A nanobody against a DUF493 family protein from Victivallis

The starting design was a nanobody modelled against the strands and neighbouring loops of a DUF493 family protein from Victivallis. Every structure and binding effect described here was computed, and none was measured.

Target sequence: MAKQIDPQKQELRFPVDWEFRVIVETAKAEAARPALAAVLEKYEQPPLLHNGLNSSSGRYQTFKAPATLISREMMEALAADLAAVEGVKFVL

Starting nanobody: QVQLQESGGGLVQAGGSLRLSCAASGRTDLIEAYGWYRQAPGKERELVATISNGGIIKYADSVRGRFTIARDNAKNTVYLQMNSLNPEDTAVYYCNAYWSDYRVDKAEDYWGQGTQVTVSS

Predicted starting complex, target first:
């Protein structure tokens, strides 16, 4: 698959401080927060999430998940595990 | 601000393949992710696959290994390659785009009108 255009990810040099934006269904956000924190803890990152931009319709809520990424493999694995949490629509 | 147009649906025999396309127009520079969703008669709309600008992909369990999502940034188009189709894949398939402008704290999702996929046994 061709790499997507994301200037912040295309030219990363590791290690790097990164902030994932995790877009979650509002109805599932309360349960998703601790599950997302557990994913961060699995990768030895602070299990701290910050609120971000919500959709204008109110259907989605954003969590910001900072992480220090030591490799592209770690970035992709952590992103995939965040995306697998119930209620997550996108990881950006 | 964004318009999405699906194409590529149709009638196919079980075991066959189809490729859906979704062309985006308008303010496509602020699209951060695309998704494919489907809705069968009498069922809720369900996620099939998503792809972010950073290349993060998610598949529904029911389609993993059979469907592939991909995007062509030069054409502002996202694709869904559907292989090994079975009758349970029959649905209207919708393209979705997640759009955001953090400078003005706005986020929106846009939907296409859908394309019918019918898989006969």
């Amino acid at each position: 698959m061709a790499k997507q255009i994301d200037p912040q990810k295309q030219e990363l040099r590791f290690p790097v401080d990164w902030e994932f934006r995790v877009i979650v269904e509002t109805a599932k956000a309360e349960a998703a927060r601790p599950a997302l924190a557990a994913v961060l803890e699995k990768y030895e990152q602070p299990p701290l999430l910050h609120n971000g931009l919500n959709s204008s319709s109110g259907r989605y809520q954003t969590f910001k998940a900072p992480a220090t990424l030591i490799s592209r493999e770690m970035m992709e694995a952590l992103a995939a595990d965040l995306a697998a949490v119930e209620g997550v629509k996108f990881v950006l | 601000q964004v318009q999405l147009q699906e194409s590529g649906g149709g009638l196919v025999q079980a075991g066959g393949s189809l490729r859906l396309s979704c062309a985006a127009s308008g303010r496509t520079d602020l699209i951060e992710a695309y998704g494919w969703y489907r809705q069968a008669p009498g069922k809720e709309r369900e996620l099939v696959a998503t792809i972010s600008n950073g290349g993060i992909i998610k598949y529904a369990d029911s389609v993993r290994g059979r469907f592939t999502i991909a995007r062509d940034n030069a054409k502002n188009t996202v694709y869904l390659q559907m292989n090994s189709l079975n009758p349970e894949d029959t649905a209207v398939y919708y393209c979705n785009a997640y759009w955001s402008d953090y400078r003005v704290d706005k986020a929106e999702d846009y939907w296409g009108q859908g394309t019918q996929v019918t898989v006969s046994s």

Numbering runs sequentially along each chain, not by an antibody scheme, and residues belong to the nanobody unless marked as the target's.

A33, T50 and Y98 gathered around target F90, with Y98 also covering target I23 and L92. In CDR1, E32 formed a salt bridge with target R21, while framework Y37 hydrogen-bonded to target K89. CDR2 held the target backbone through S52 and K58. In CDR3, A107 made a backbone hydrogen bond with target S56, and D109 engaged target R59 and Y60. This design was the first reference, meaning the best so far, on which each variant was built and against which it was judged.

The first variant combined I57V and Y98R. I57 in CDR2 had no lasting target contact, whereas Y98 in CDR3 lay on target I23, F90 and L92. Computed binding went down, and the nanobody could not be placed reliably. Putting a charge where an aromatic ring had covered a hydrophobic patch was the likelier cause.

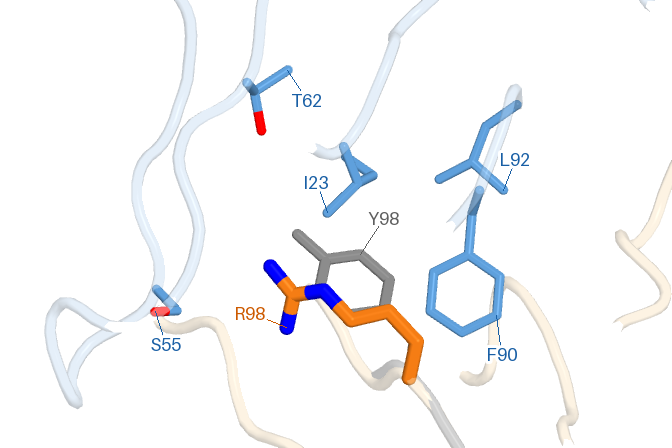
Y98R overlaid on the earlier pose near target I23, F90 and L92, with the old side chain gray, the new one orange and target residues blue. Throughout, dashed lines are the polar contacts of just the one model drawn; the discussion ignores those that don't recur across predictions.

Next came G54K in CDR2 and S100D in CDR3. G54 had grazed target D6 and K9, and S100 had grazed target R21 and L53. The variant ranked lower. Its pose was uncertain, so contacts offered no explanation, though the loop may have needed glycine's flexibility.

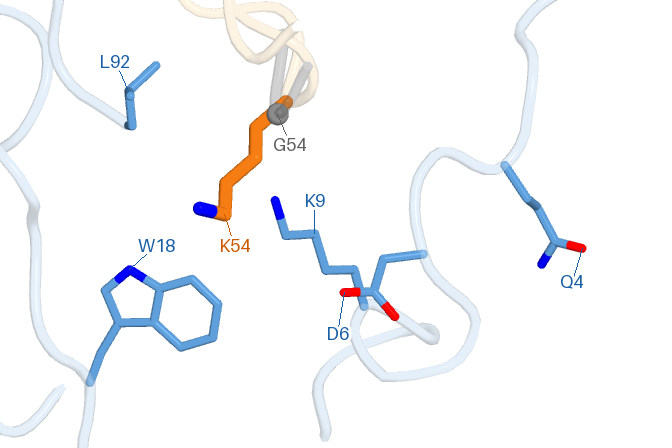
G54K near target Q4, D6 and K9.

I56Y and Y98V changed two packing residues: I56 in CDR2 rested on target A79 and V91, and Y98 on the hydrophobic patch. The pair was predicted to impair binding and gave no dependable pose. Tyrosine may have been too large at 56, or valine too short to span the patch from 98.

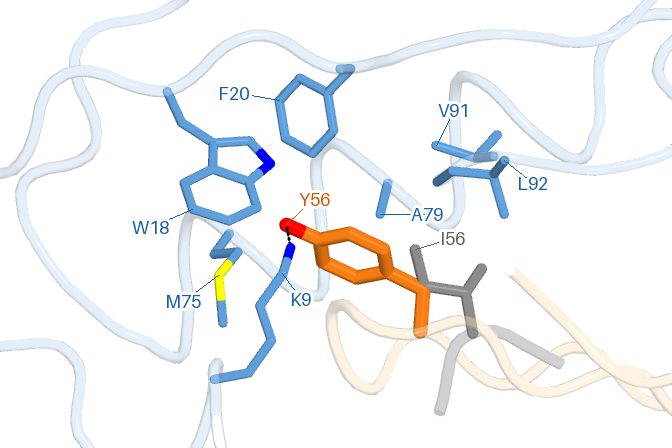
I56Y near target M75, A79 and V91.

S52T was paired with V104L. S52 hydrogen-bonded to the backbone of target V91 and leaned on target L92, while V104 in CDR3 had no regular partner. Computed binding stayed about level, and the reference was kept. T52 lay against target F90 and L92 without the hydrogen bond, and the pose shifted, with losses including the salt bridge from D109 to target R59. New packing perhaps offset them. L104 remained unengaged.

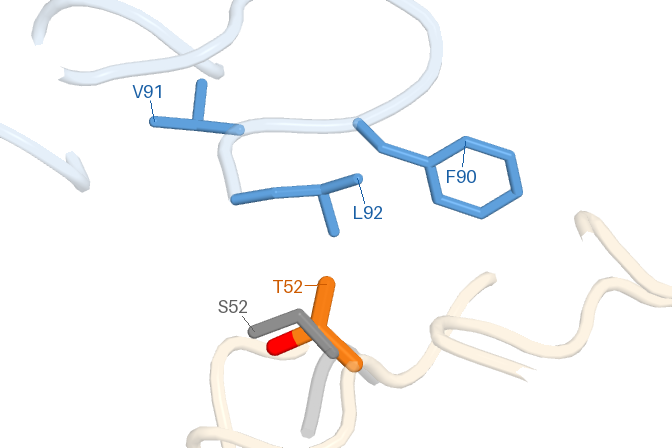
S52T beside target F90, V91 and L92.

Another variant carried I51A, I57R and D105H. Neither CDR2 isoleucine held the target steadily, and D105 in CDR3 rested against target L53. It ranked alongside the reference and was not adopted. H105 only brushed that leucine, while N96 gained a hydrogen bond to target K89 and Y102 settled onto target L53. A51 and R57 stayed out of contact, which may explain why they were tolerated.

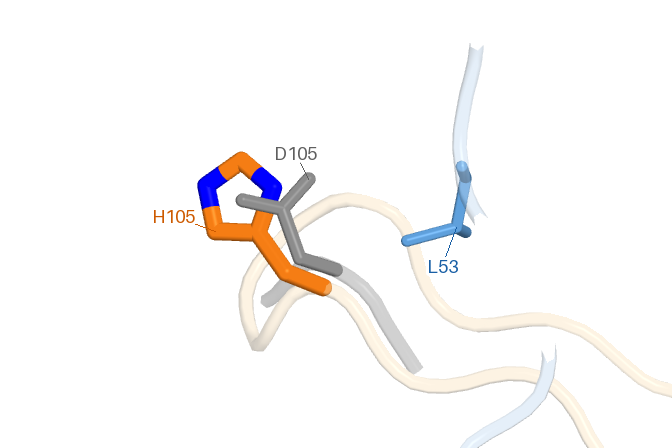
D105H beside target L53.

E32M was made together with I57Y. E32 in CDR1 formed a salt bridge with target R21 and rested on target L92, while I57 had no steady partner. The variant scored below the reference, and its position on the target was uncertain. Uncharged methionine cannot form a salt bridge with arginine, which may account for the drop, although the bulkier residue at 57 could also have contributed.

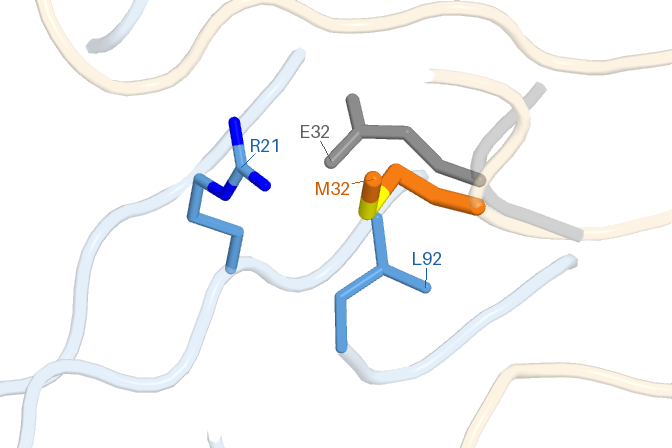
E32M near target R21 and L92.

N53S and D105S replaced a CDR2 asparagine that skimmed target D6 and the aspartate lying on target L53. The prediction was essentially unchanged, so the reference stood. S53 lightly met target Q4 and D6, and S105 kept only a faint contact with target L53. Neither original side chain appeared essential.

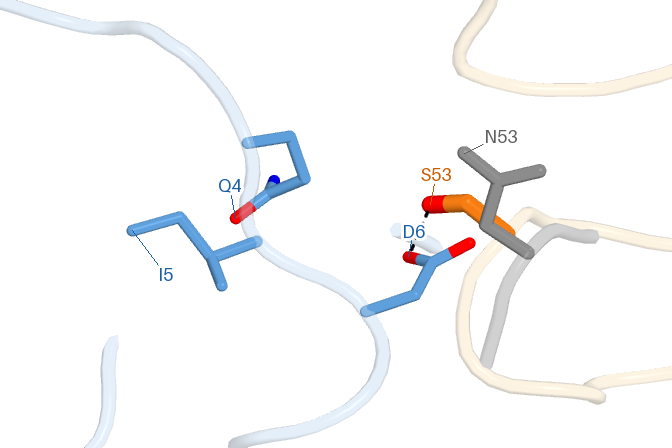
N53S near target Q4, I5 and D6.

A33G and I56V each removed one carbon, from a CDR1 residue on target F90 and a CDR2 residue on target A79 and V91. Computed binding went up, making this the new reference. G33 hardly reached target F90, and V56 retained target A79. The pose shifted, adding hydrogen bonds from T50 to the backbone of target K89, from K58 to the backbone of target V85, and from N96 to target K89. The smaller side chains plausibly let these polar groups seat better, although neither swap was tested alone.

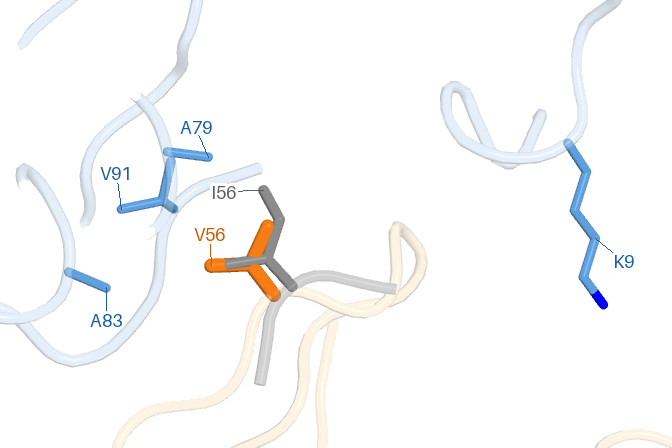
I56V near target A79, A83 and V91.

On that background, R103S and D105G altered CDR3, where R103 had no persistent contact and D105 lay on target L53. The variant came out ahead in the prediction, and both swaps were carried forward. S103 stayed free and G105 scarcely met the leucine. Elsewhere, Y98 extended onto target Y60 and K89, Y37 traded packing for a hydrogen bond to target K89, and D109 lost a salt bridge to that lysine. The benefit was probably indirect, through loop shape, since earlier variants lacking D105 had brought no gain.

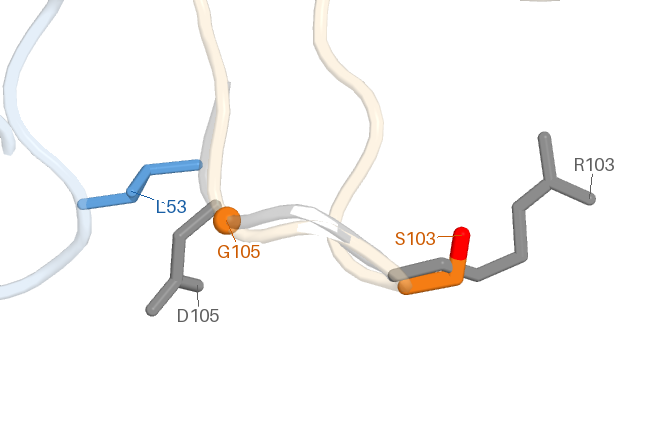
D105G and R103S with target L53.

G33Y and T50N both lay beside target F90. G33 just reached its ring, while T50 pressed against it and hydrogen-bonded to the backbone of target K89. The variant scored far below the reference, with no trustworthy pose. Tyrosine may have crowded a tight space, and the more polar asparagine may have suited the ring less than threonine did.

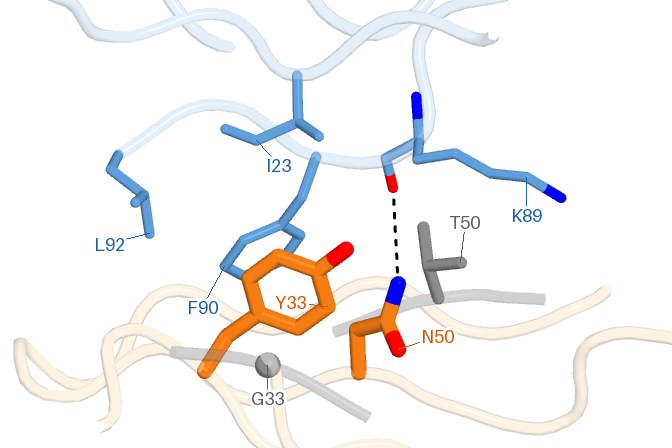
T50N and G33Y near target I23, K89, F90 and L92.

N96R, Y102L and D109S came together in CDR3. N96 hydrogen-bonded to target K89. Y102 hydrogen-bonded to target R21 and lay against it and target L53. D109 paired with target R59 and both bonded to and rested on target Y60. Computed binding went down sharply, and no clear pose emerged. Disturbing several polar anchors at once probably explained the fall, but their shares could not be separated.

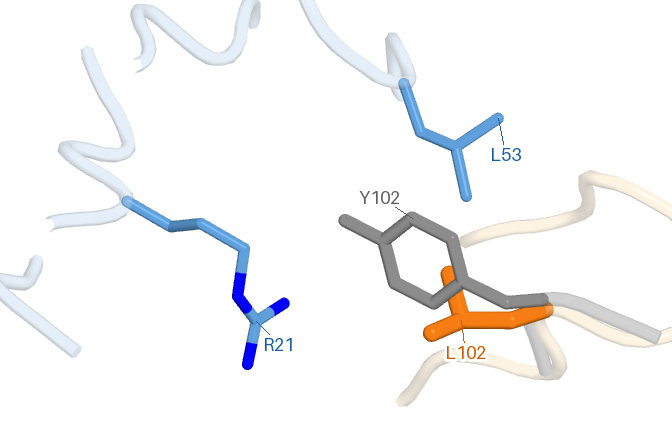
Y102L overlaid on the earlier pose beside target R21 and L53.

I51V, S100I and K106E involved peripheral residues. I51 grazed target F90, S100 now had no stable contact, and K106 skimmed target L53 and S56. This variant ranked higher and became the reference. V51 and E106 kept those light contacts, and I100 brushed target R21, L53 and L92. E108 gained a hydrogen bond to target S57, and D109 recovered its salt bridge with target K89. A better-seated CDR3 was a plausible reason, though no single swap could be credited.

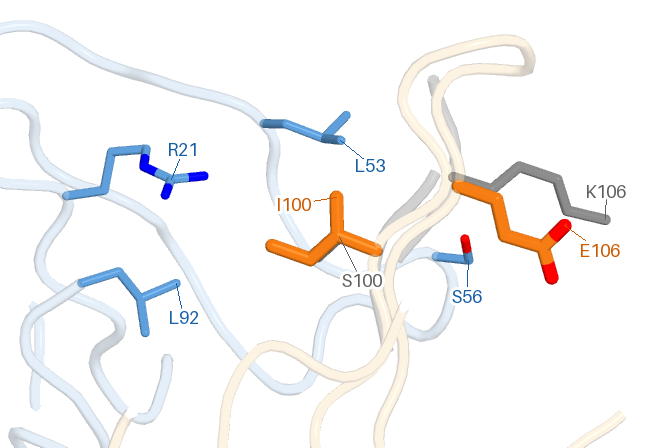
S100I and K106E near target R21, L53, S56 and L92.

G55A and I57Y added bulk to CDR2, where G55 had no steady partner and I57 only just met target A83. The variant came out behind in the prediction. Both new residues grazed target Q4, Y57 still reached target A83, and N73 gained a hydrogen bond to target Q4. These contacts did not explain the decline.

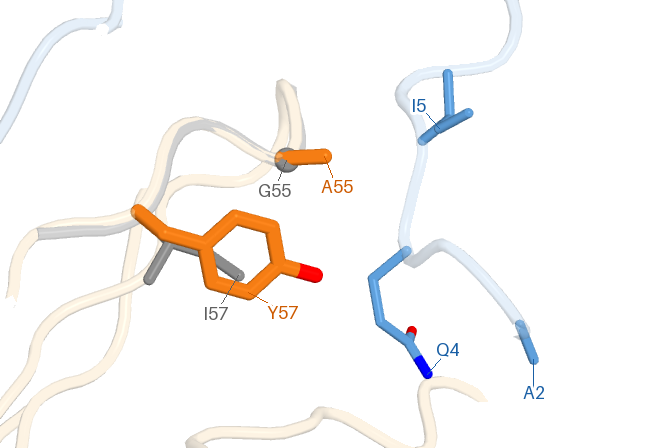
I57Y and G55A near target A2, Q4 and I5.

E32L was combined with the reversion V51I. E32 formed the salt bridge with target R21 and lay on target L92, while V51 lightly touched target F90. The swaps were predicted to impair binding. L32 kept the packing without the salt bridge, and I51 behaved like the valine. A107 also came off target L53, and E108 lost its hydrogen bonds to target S57. The missing charge pair was a likely cause, though the reversion may have contributed.

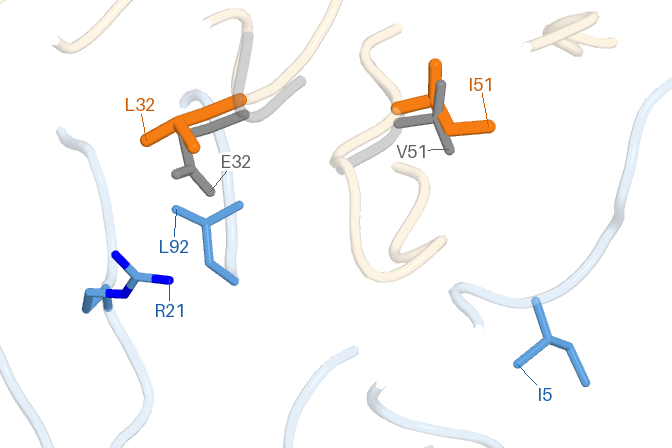
E32L and V51I with target I5, R21 and L92.

G33A, S52T and D109E spanned all three CDRs. G33 sat just within reach of target F90, S52 bonded to the backbone of target V91, and D109 engaged target R59, Y60 and K89. The variant ranked far lower. E109 preserved the aspartate's contacts, A33 pressed on target F90, and T52 exchanged its hydrogen bond for packing against target F90 and L92. Despite gains at Y102 and E108, Y37 lost its hydrogen bond to target K89, Y98 its packing there, and K58 its bond to target V85. Since a variant with S52T had been neutral earlier, the combined extra bulk may have unseated the interface.

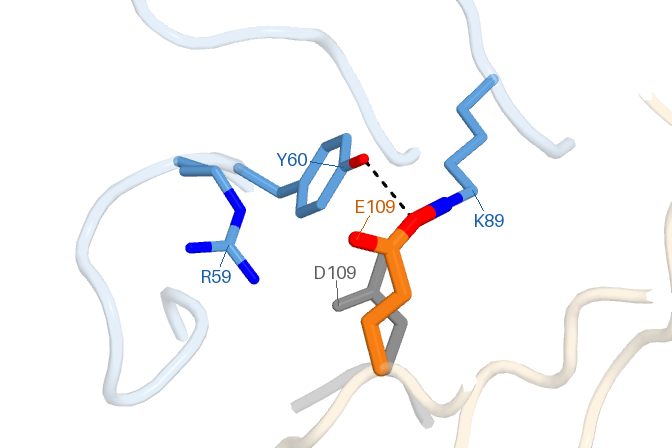
D109E beside target R59, Y60 and K89.

In another variant, G35E, Y102F and D109T were made together. G35 in CDR1 brushed target F90, Y102 bonded to target R21 and rested on target L53, and D109 bridged target R59 and K89 while holding target Y60. Computed binding went down steeply, leaving the placement uncertain. Possible causes were a new charge beside the hydrophobic patch, the missing tyrosine hydroxyl and the loss of the acid at 109.

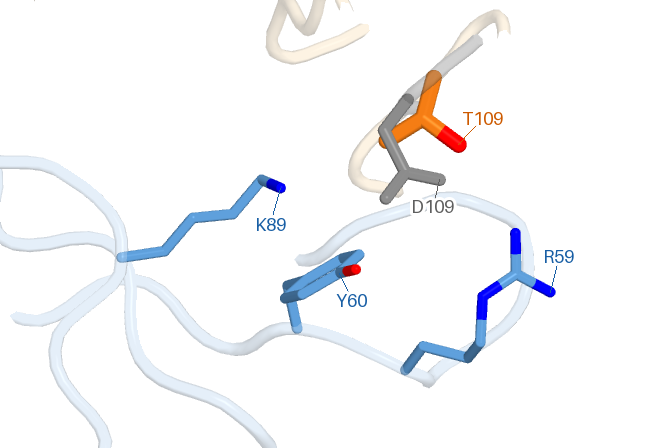
D109T overlaid on the earlier pose beside target R59, Y60 and K89.

G33Y, G54S and Y102R replaced glycines in faint contact with target F90 and K9, respectively, and the tyrosine touching target R21 and L53. The variant scored far below the reference and had no reliable pose. Crowding at 33 was again plausible, and R102 may have been repelled by target R21.

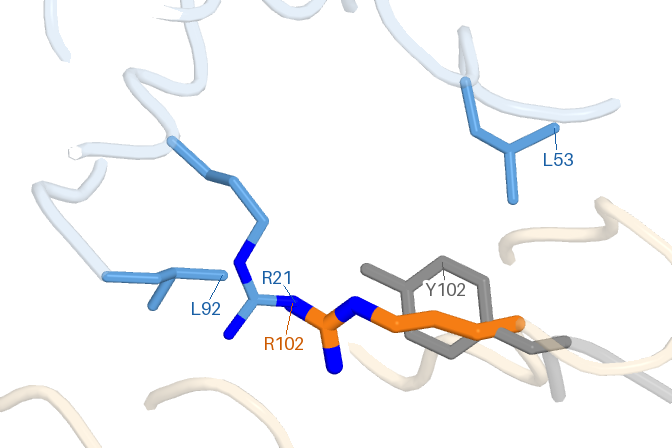
Y102R overlaid on the earlier pose near target R21, L53 and L92.

The best design overall was the reference established by I51V, S100I and K106E, which also carried A33G, I56V, R103S and D105G. It ranked far higher than the start, and its interface was predicted with confidence.

Final nanobody: QVQLQESGGGLVQAGGSLRLSCAASGRTDLIEGYGWYRQAPGKERELVATVSNGGVIKYADSVRGRFTIARDNAKNTVYLQMNSLNPEDTAVYYCNAYWIDYSVGEAEDYWGQGTQVTVSS

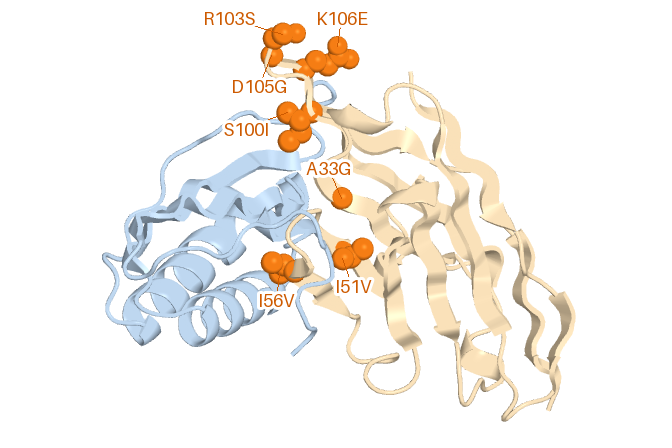
The final complex, with the target pale blue, the nanobody pale orange and side chains that differ from the start as orange spheres.

The predictions favored a hydrophobic centre ringed by polar anchors. Aromatic Y98 covered target I23, Y60, K89 and F90, and compact V56 met target A79 and V91. T50, S52 and K58 offered hydrogen bonds to the target backbone, while Y37 and N96 held target K89. Acidic side chains matched the target's basic ones: E32 at target R21, E108 at target R59, and D109 at target R59 and K89. Y102 supplied a hydrogen bond to target R21 and packing on target L53, and the A107 backbone paired with target S56.

The favored designs kept these anchors and adjusted their surroundings, with glycine at 33 and considerable freedom from 103 to 106. Because swaps always came in groups, the warnings are inferences, but the predictions argued against bulk at 33 or 56, new charges beside target F90, replacing the tyrosines at 98 and 102, and removing the acids at 32 and 109.